# A helical minibinder on VPS35 homolog B

The surface in question, on VPS35 homolog B from Pentapetalae, was made of helices and their connecting loops, with leucines, valines, alanines and phenylalanines lying among polar and acidic side chains. The binder had 74 residues and two main helices. Every structure and binding effect described here was computed, not measured.

Target sequence: MVVASNADLGSKPPSSALSVRFQTVETLSNISAPELALQLFLQCAEAANDCDLEPVAYVFFTQAFILYEEEISDSRAQITAIHLIIETLQRMHVFGVENRDTLTHKATRYSAKLLKKPDQ

Starting binder: SMSKKNQRKLNIIKKKVRKIHDGVVEKEIKRDPEKAKKNKEKYKSLLDYLLELVEAAFEEYDKEEKKKKKKKKN

Co-folded model of the target and the binder:
Amino acid sequence: MVVASNADLGSKPPSSALSVRFQTVETLSNISAPELALQLFLQCAEAANDCDLEPVAYVFFTQAFILYEEEISDSRAQITAIHLIIETLQRMHVFGVENRDTLTHKATRYSAKLLKKPDQ
Amino acid sequence: SMSKKNQRKLNIIKKKVRKIHDGVVEKEIKRDPEKAKKNKEKYKSLLDYLLELVEAAFEEYDKEEKKKKKKKKN
Repeated sequence: MVVASNADLGSKPPSSALSVRFQTVETLSNISAPELALQLFLQCAEAANDCDLEPVAYVFFTQAFILYEEEISDSRAQITAIHLIIETLQRMHVFGVENRDTLTHKATRYSAKLLKKPDQ
Repeated sequence: SMSKKNQRKLNIIKKKVRKIHDGVVEKEIKRDPEKAKKNKEKYKSLLDYLLELVEAAFEEYDKEEKKKKKKKKN
């Protein structure tokens, strides 16, 4: 079971196959350069998008959000990260309506939180 | 086991992921060589993780294709 999947939705569990094969939280805790890792996850999501592989793209995009939530605490880094997330999503076409709405809603929520705490 | 079509797709995306990782690391080496030197082993670990994510997601992709074939047959 992936921790992020339980916290995110409360409506429909993610596919169990996506949750079985990796220890997402432990691996992310070992990453000492979270901004670099975020950039990598988003670029890999675009690569999967270009290959028309929606499940792969969704996994990478979800990993980017988990990293944002758990490892990026500096306000300036958060602004840079959410901007990059939004730009990446705007360039992608592979997601069906449900997945795109889920990712867009999440990005919008985080963006709104940052606007209420302007820190430059 | 995975179909020949999906094995080719997997190989293509793994190659793209490795190229992306290497490019990002190269930029970091140019930006801050001392930090990049300290993080070399962590960059290798990150690549391994990226490739593991690709394989896990692709197993999901392959399973969903098999479900579609079974549903169509029934």

The starting design, which could not be placed on the target with confidence, was the first incumbent. Each variant was made from the incumbent and compared with it, and its mutations were kept only if it took over that role.

## Ala57Glu

Binder Ala57, in the second helix, had no assignable contacts. Exchanging its methyl group for an acidic side chain left predicted affinity about the same. The pose remained uncertain, and alanine stayed.

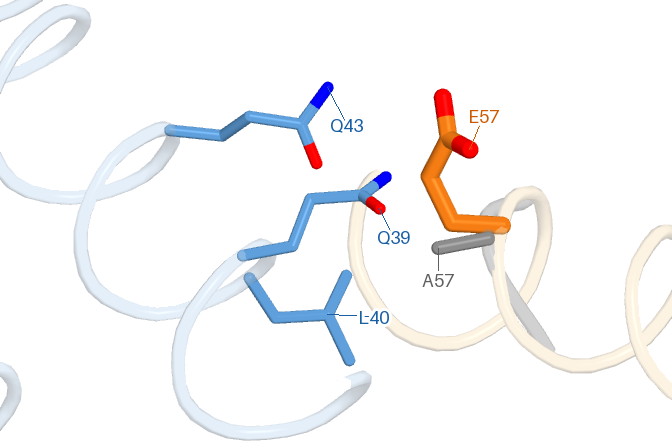
Ala57Glu with target Gln39, Leu40 and Gln43; in the close-ups the old side chain is gray, the new one orange and target residues blue. Here and below, any dashes link polar atoms that lie close in one sampled model; the text follows the consensus of the predictions, so the two can differ.

## Tyr49Leu

Tyr49, in the same helix, also had no known partner when it gave way to the smaller, aliphatic leucine. Predicted affinity was lower. With neither design reliably placed, contacts could not explain the drop.

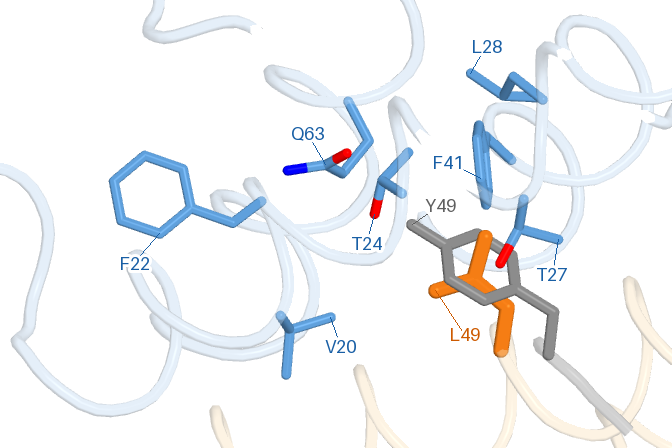
Tyr49Leu with target residues including Phe22, Phe41 and Gln63.

## Ile20Val

This mutation trimmed one carbon from Ile20, a first-helix residue whose contacts were still undefined. Predicted affinity hardly moved, and no dependable pose emerged.

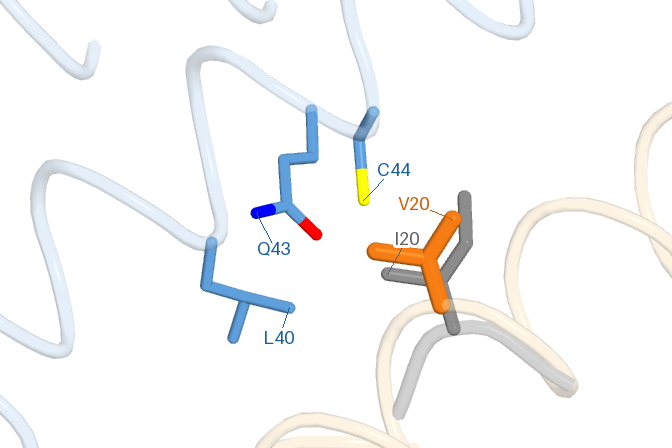
Ile20Val with target Leu40, Gln43 and Cys44.

## Leu46Ile

Leu46, in the second helix and likewise without established contacts, was replaced by its β-branched isomer. Predicted affinity was higher, and the variant became the incumbent. The binder now had a credible pose, in which Ile46 grazed target Leu40. So light a touch hardly explained the gain; the altered shape may have helped the helix settle against the target.

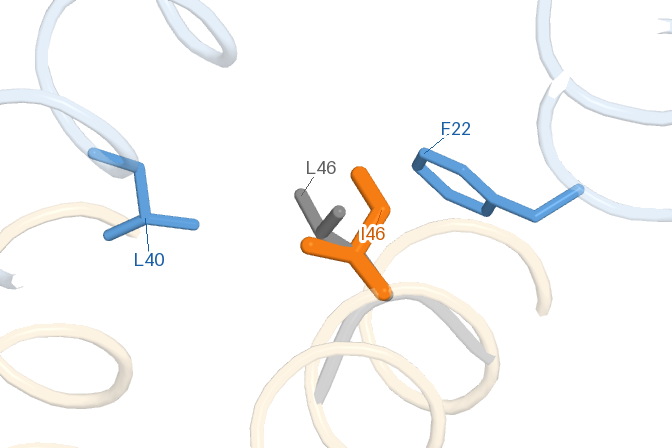
Leu46Ile with target Phe22 and Leu40.

## Asp48Lys

Asp48, in the second helix, made no consistent contact with the target. Reversing its charge lowered predicted affinity, and the pose became uncertain again. Any cause was probably indirect, perhaps a disturbed charge balance in an already lysine-rich binder.

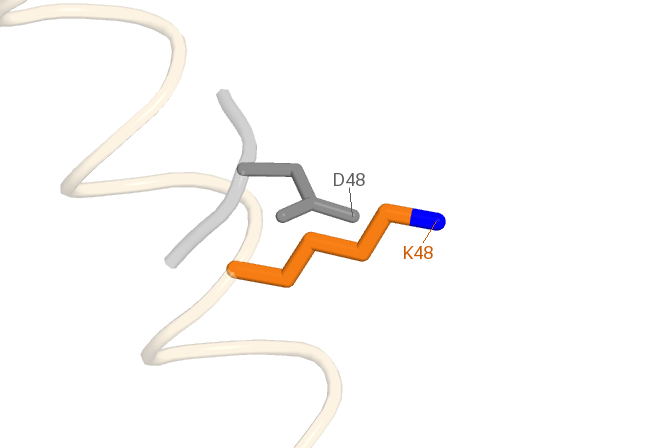
Asp48Lys, with no target residue near enough to be drawn.

## Ala57Gly

In the incumbent, Ala57 rested against target Val56 and Val59. With glycine in its place, predicted affinity was much higher, and the mutation was carried forward.

Gly57 only brushed target Pro55, Val56 and Val59, while its neighbor, binder Phe58, gained a contact with Val56. Glycine usually destabilizes a helix, but here losing the methyl group probably allowed a closer approach that brought the aromatic ring into play. The larger glutamate, tried before there was a clear pose, had offered no such benefit.

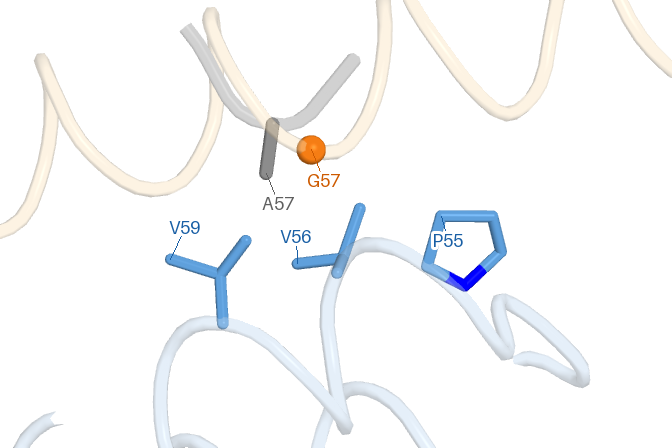
Ala57Gly with target Pro55, Val56 and Val59.

## Ile29Val

Ile29, in the first helix, had no lasting contact with the target. Shortening it to valine made little difference to predicted affinity. Valine found no partner either, consistent with a position outside the interface, and isoleucine was retained.

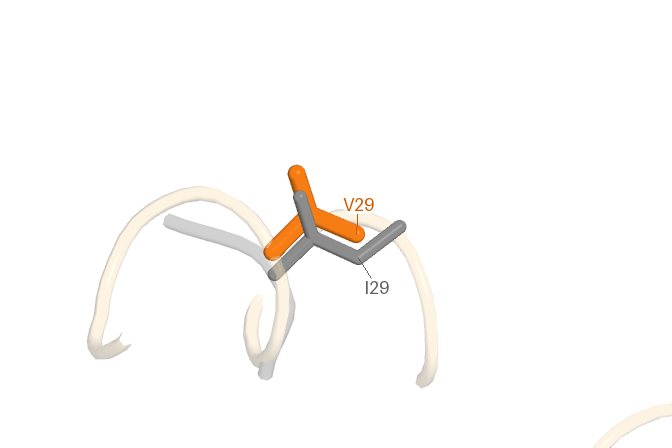
Ile29Val, with no target residue within drawing range.

## Val17Tyr

Val17, in the first helix, sat against target Cys44. Tyrosine there gave a much lower predicted affinity, and the binder could no longer be placed reliably. A space suited to valine probably could not take a phenolic ring without pushing the helices apart.

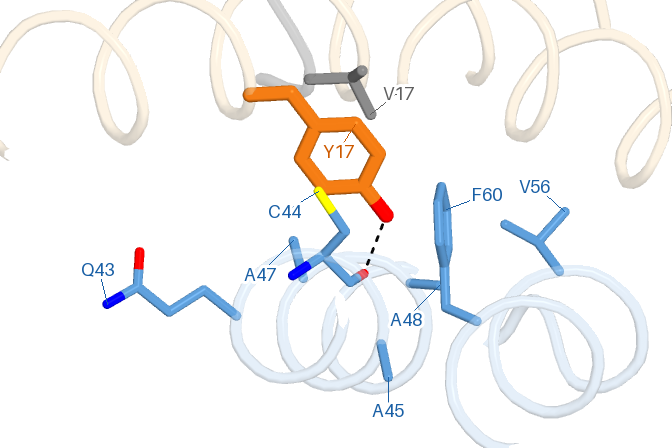
Val17Tyr with target Cys44 and neighbors including Gln43, Ala47 and Phe60.

## Glu64Gln

Glu64, late in the second helix, lightly touched target Pro55. Predicted affinity was essentially unchanged when the acid became an amide. Glutamine made the same glancing contact, suggesting that charge mattered little here. The incumbent stood.

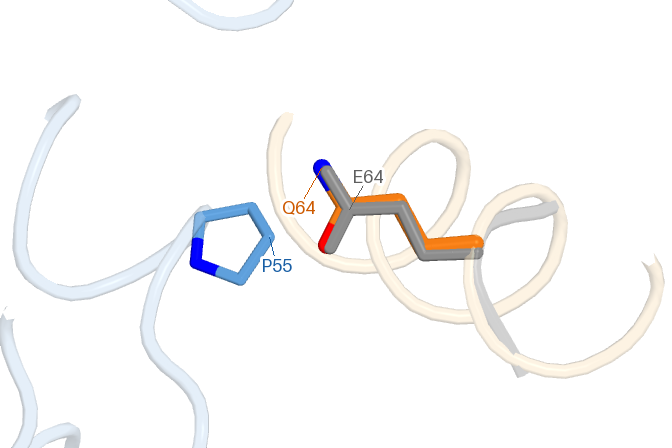
Glu64Gln with target Pro55.

## Glu52Asp

Glu52, in the second helix, formed a salt bridge with target Arg21. Aspartate, equally charged but one methylene shorter, lowered predicted affinity. It held no stable contact, and binder Leu50 also lost its packing against target Phe60. The shorter side chain apparently could not reach the arginine, so glutamate stayed.

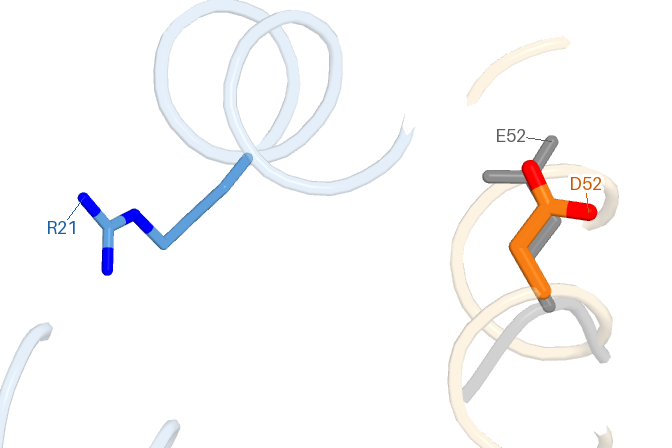
Glu52Asp with target Arg21.

## Ile13Phe/Tyr49Lys/Glu64Gln

Three mutations came together. Ile13, in the first helix, lay against target Ala47, Ala48 and Leu53. Tyr49 packed against target Arg21 and Phe41 and hydrogen-bonded to Gln63, while Glu64 skimmed Pro55. The variant had higher predicted affinity and became the incumbent, with all three mutations.

The pose shifted. Phe13 kept the isoleucine's partners and added target Cys51 and Val56, Lys49 retained only Phe41, and Gln64 still grazed Pro55. Binder His21, Tyr43 and Ile46 gained packing against target Leu40, Leu36 and Ala37, respectively, while binder Leu50 lost Phe60.

Fuller coverage of a nonpolar patch by the new ring was a plausible reason, and Glu64Gln had been neutral alone. However, no variant separated Ile13Phe from Tyr49Lys, so the gain could be credited only to the combination.

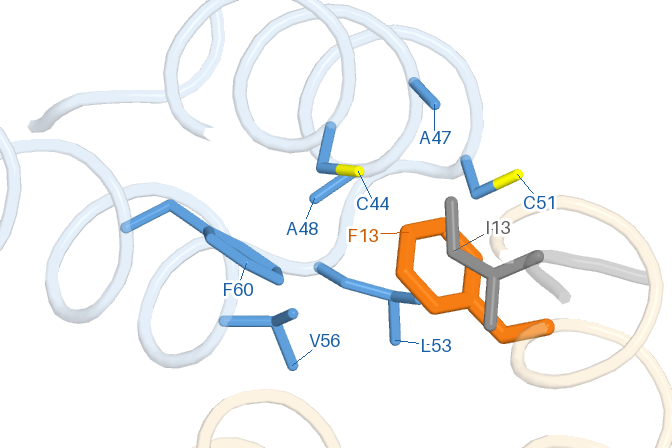
Ile13Phe with target residues including Ala47, Ala48, Cys51, Leu53 and Val56.

## Phe58His

Binder Phe58 now leaned on target Leu53 and Val56. With histidine, predicted affinity was much lower. His58 kept just a faint contact with Val56. Binder Phe13 exchanged target Cys51 for Phe60, binder Lys9 met target Leu53, and binder Lys35 lost its hydrogen bond to the backbone of target Ile31. The smaller, polar ring was presumably a poor partner for aliphatic side chains, and the disturbance seemed to spread along the interface.

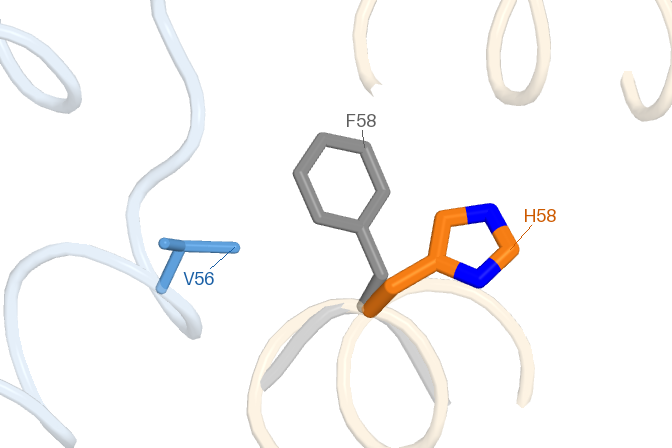
Phe58His with target Val56.

## Val54Tyr

Val54, in the second helix, packed against target Phe60. Enlarging it to tyrosine sent predicted affinity far lower and left no trustworthy pose. Although aromatic rings can pair favorably, there was probably no room for a second one here.

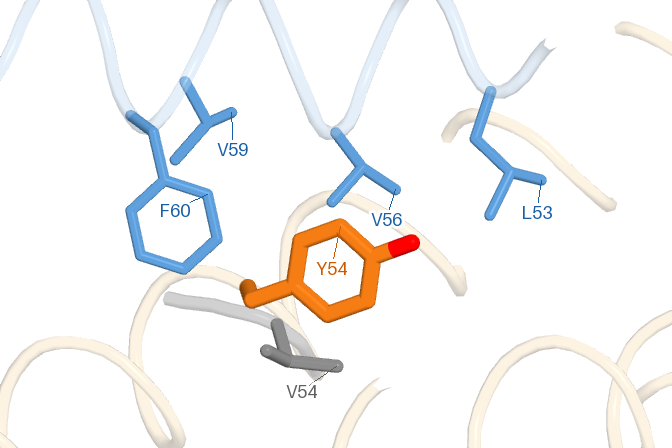
Val54Tyr with target Leu53, Val56, Val59 and Phe60.

## Lys42Arg

Lys42, early in the second helix, lay against target Ala33. Arginine preserved the charge, but predicted affinity was lower. Arg42 still met Ala33, and binder Leu50 even regained target Phe60, so the contacts did not account for the loss. Lysine remained.

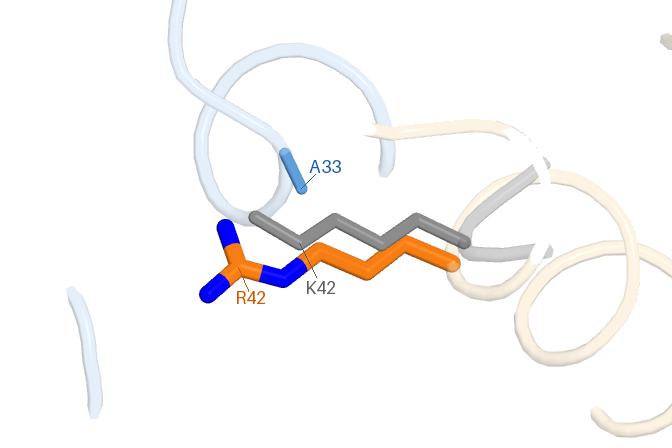
Lys42Arg with target Ala33.

## Val17Leu/Val24Ala/Lys35Arg

In the first helix, Val17 contacted target Cys44, and Val24 contacted target Leu36 and Leu40. Lys35, in the second, hydrogen-bonded to the backbone of target Ile31. Mutating all three produced a much lower predicted affinity, and none of the changes was kept.

Leu17 held Cys44 and reached target Phe60, but Ala24 lost Leu36, and Arg35 merely brushed target Ser32, without the hydrogen bond. Binder His21 also parted from Leu40. Thinner packing, the missing bond or crowding by leucine could each have contributed.

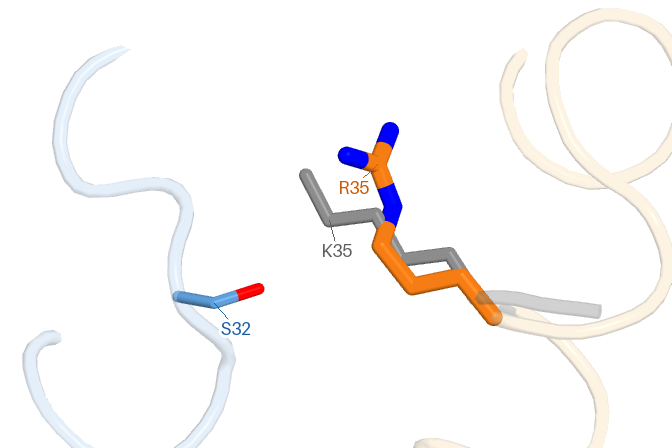
Lys35Arg with target Ser32.

## Phe13Trp

Binder Phe13 covered target Ala47, Ala48, Cys51, Leu53 and Val56. Predicted affinity was far lower with tryptophan, and the pose was no longer well defined. A site that had accepted isoleucine and phenylalanine was probably too tight for the fused rings of an indole.

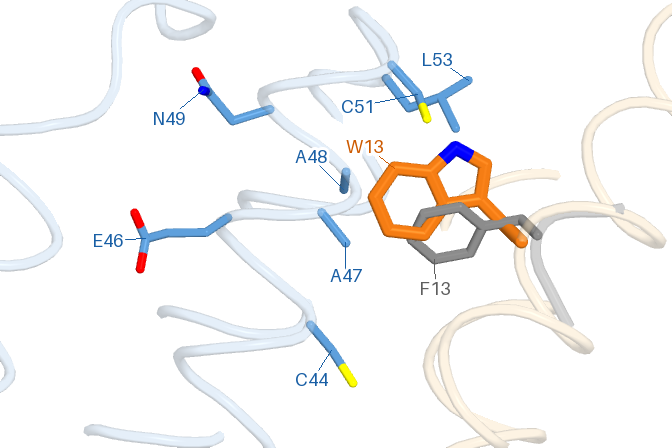
Phe13Trp with target residues including Ala47, Ala48, Cys51 and Leu53.

## The resulting design

The best design overall was Ile13Phe/Leu46Ile/Tyr49Lys/Ala57Gly/Glu64Gln. Its predicted affinity was much higher than that of the start, and its interface was modelled with confidence.

Final binder: SMSKKNQRKLNIFKKKVRKIHDGVVEKEIKRDPEKAKKNKEKYKSILDKLLELVEAGFEEYDKQEKKKKKKKKN

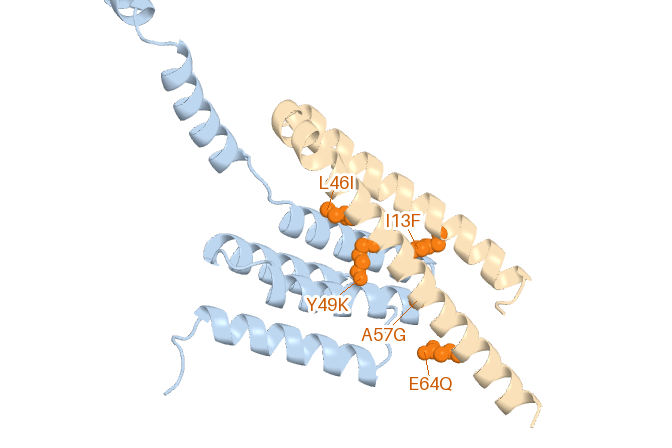
The whole final complex, with the target pale blue, the binder pale orange and the side chains that differ from the start as orange spheres.

## What this target wants from a binder

The predictions favored closely fitted nonpolar packing from both helices. In the first, that meant phenylalanine at binder position 13, over the patch from target Ala47 to Val56, and a compact valine at 17 against Cys44. Binder His21 and Val24 covered target Leu40, with Val24 also reaching Leu36.

In the second helix, they favored isoleucine at 46 near target Ala37, valine at 54 against Phe60, glycine at 57 for a close approach, and phenylalanine at 58 on target Leu53 and Val56. Binder Leu50 and Leu53, never mutated, filled out the core, both meeting target Phe41 and reaching Cys44 and Phe60, respectively.

Among polar residues, the models preferred Lys42, Asp48 and the full length of Glu52, although its salt bridge was not among the final contacts. Lys35 supplied a hydrogen bond to the target backbone but was never tested alone. Positions 29 and 64 tolerated conservative changes.

The predictions most strongly disfavored oversized rings, namely tryptophan at 13 and tyrosine at 17 or 54, along with a polar ring at 58 and the combined changes at 17, 24 and 35.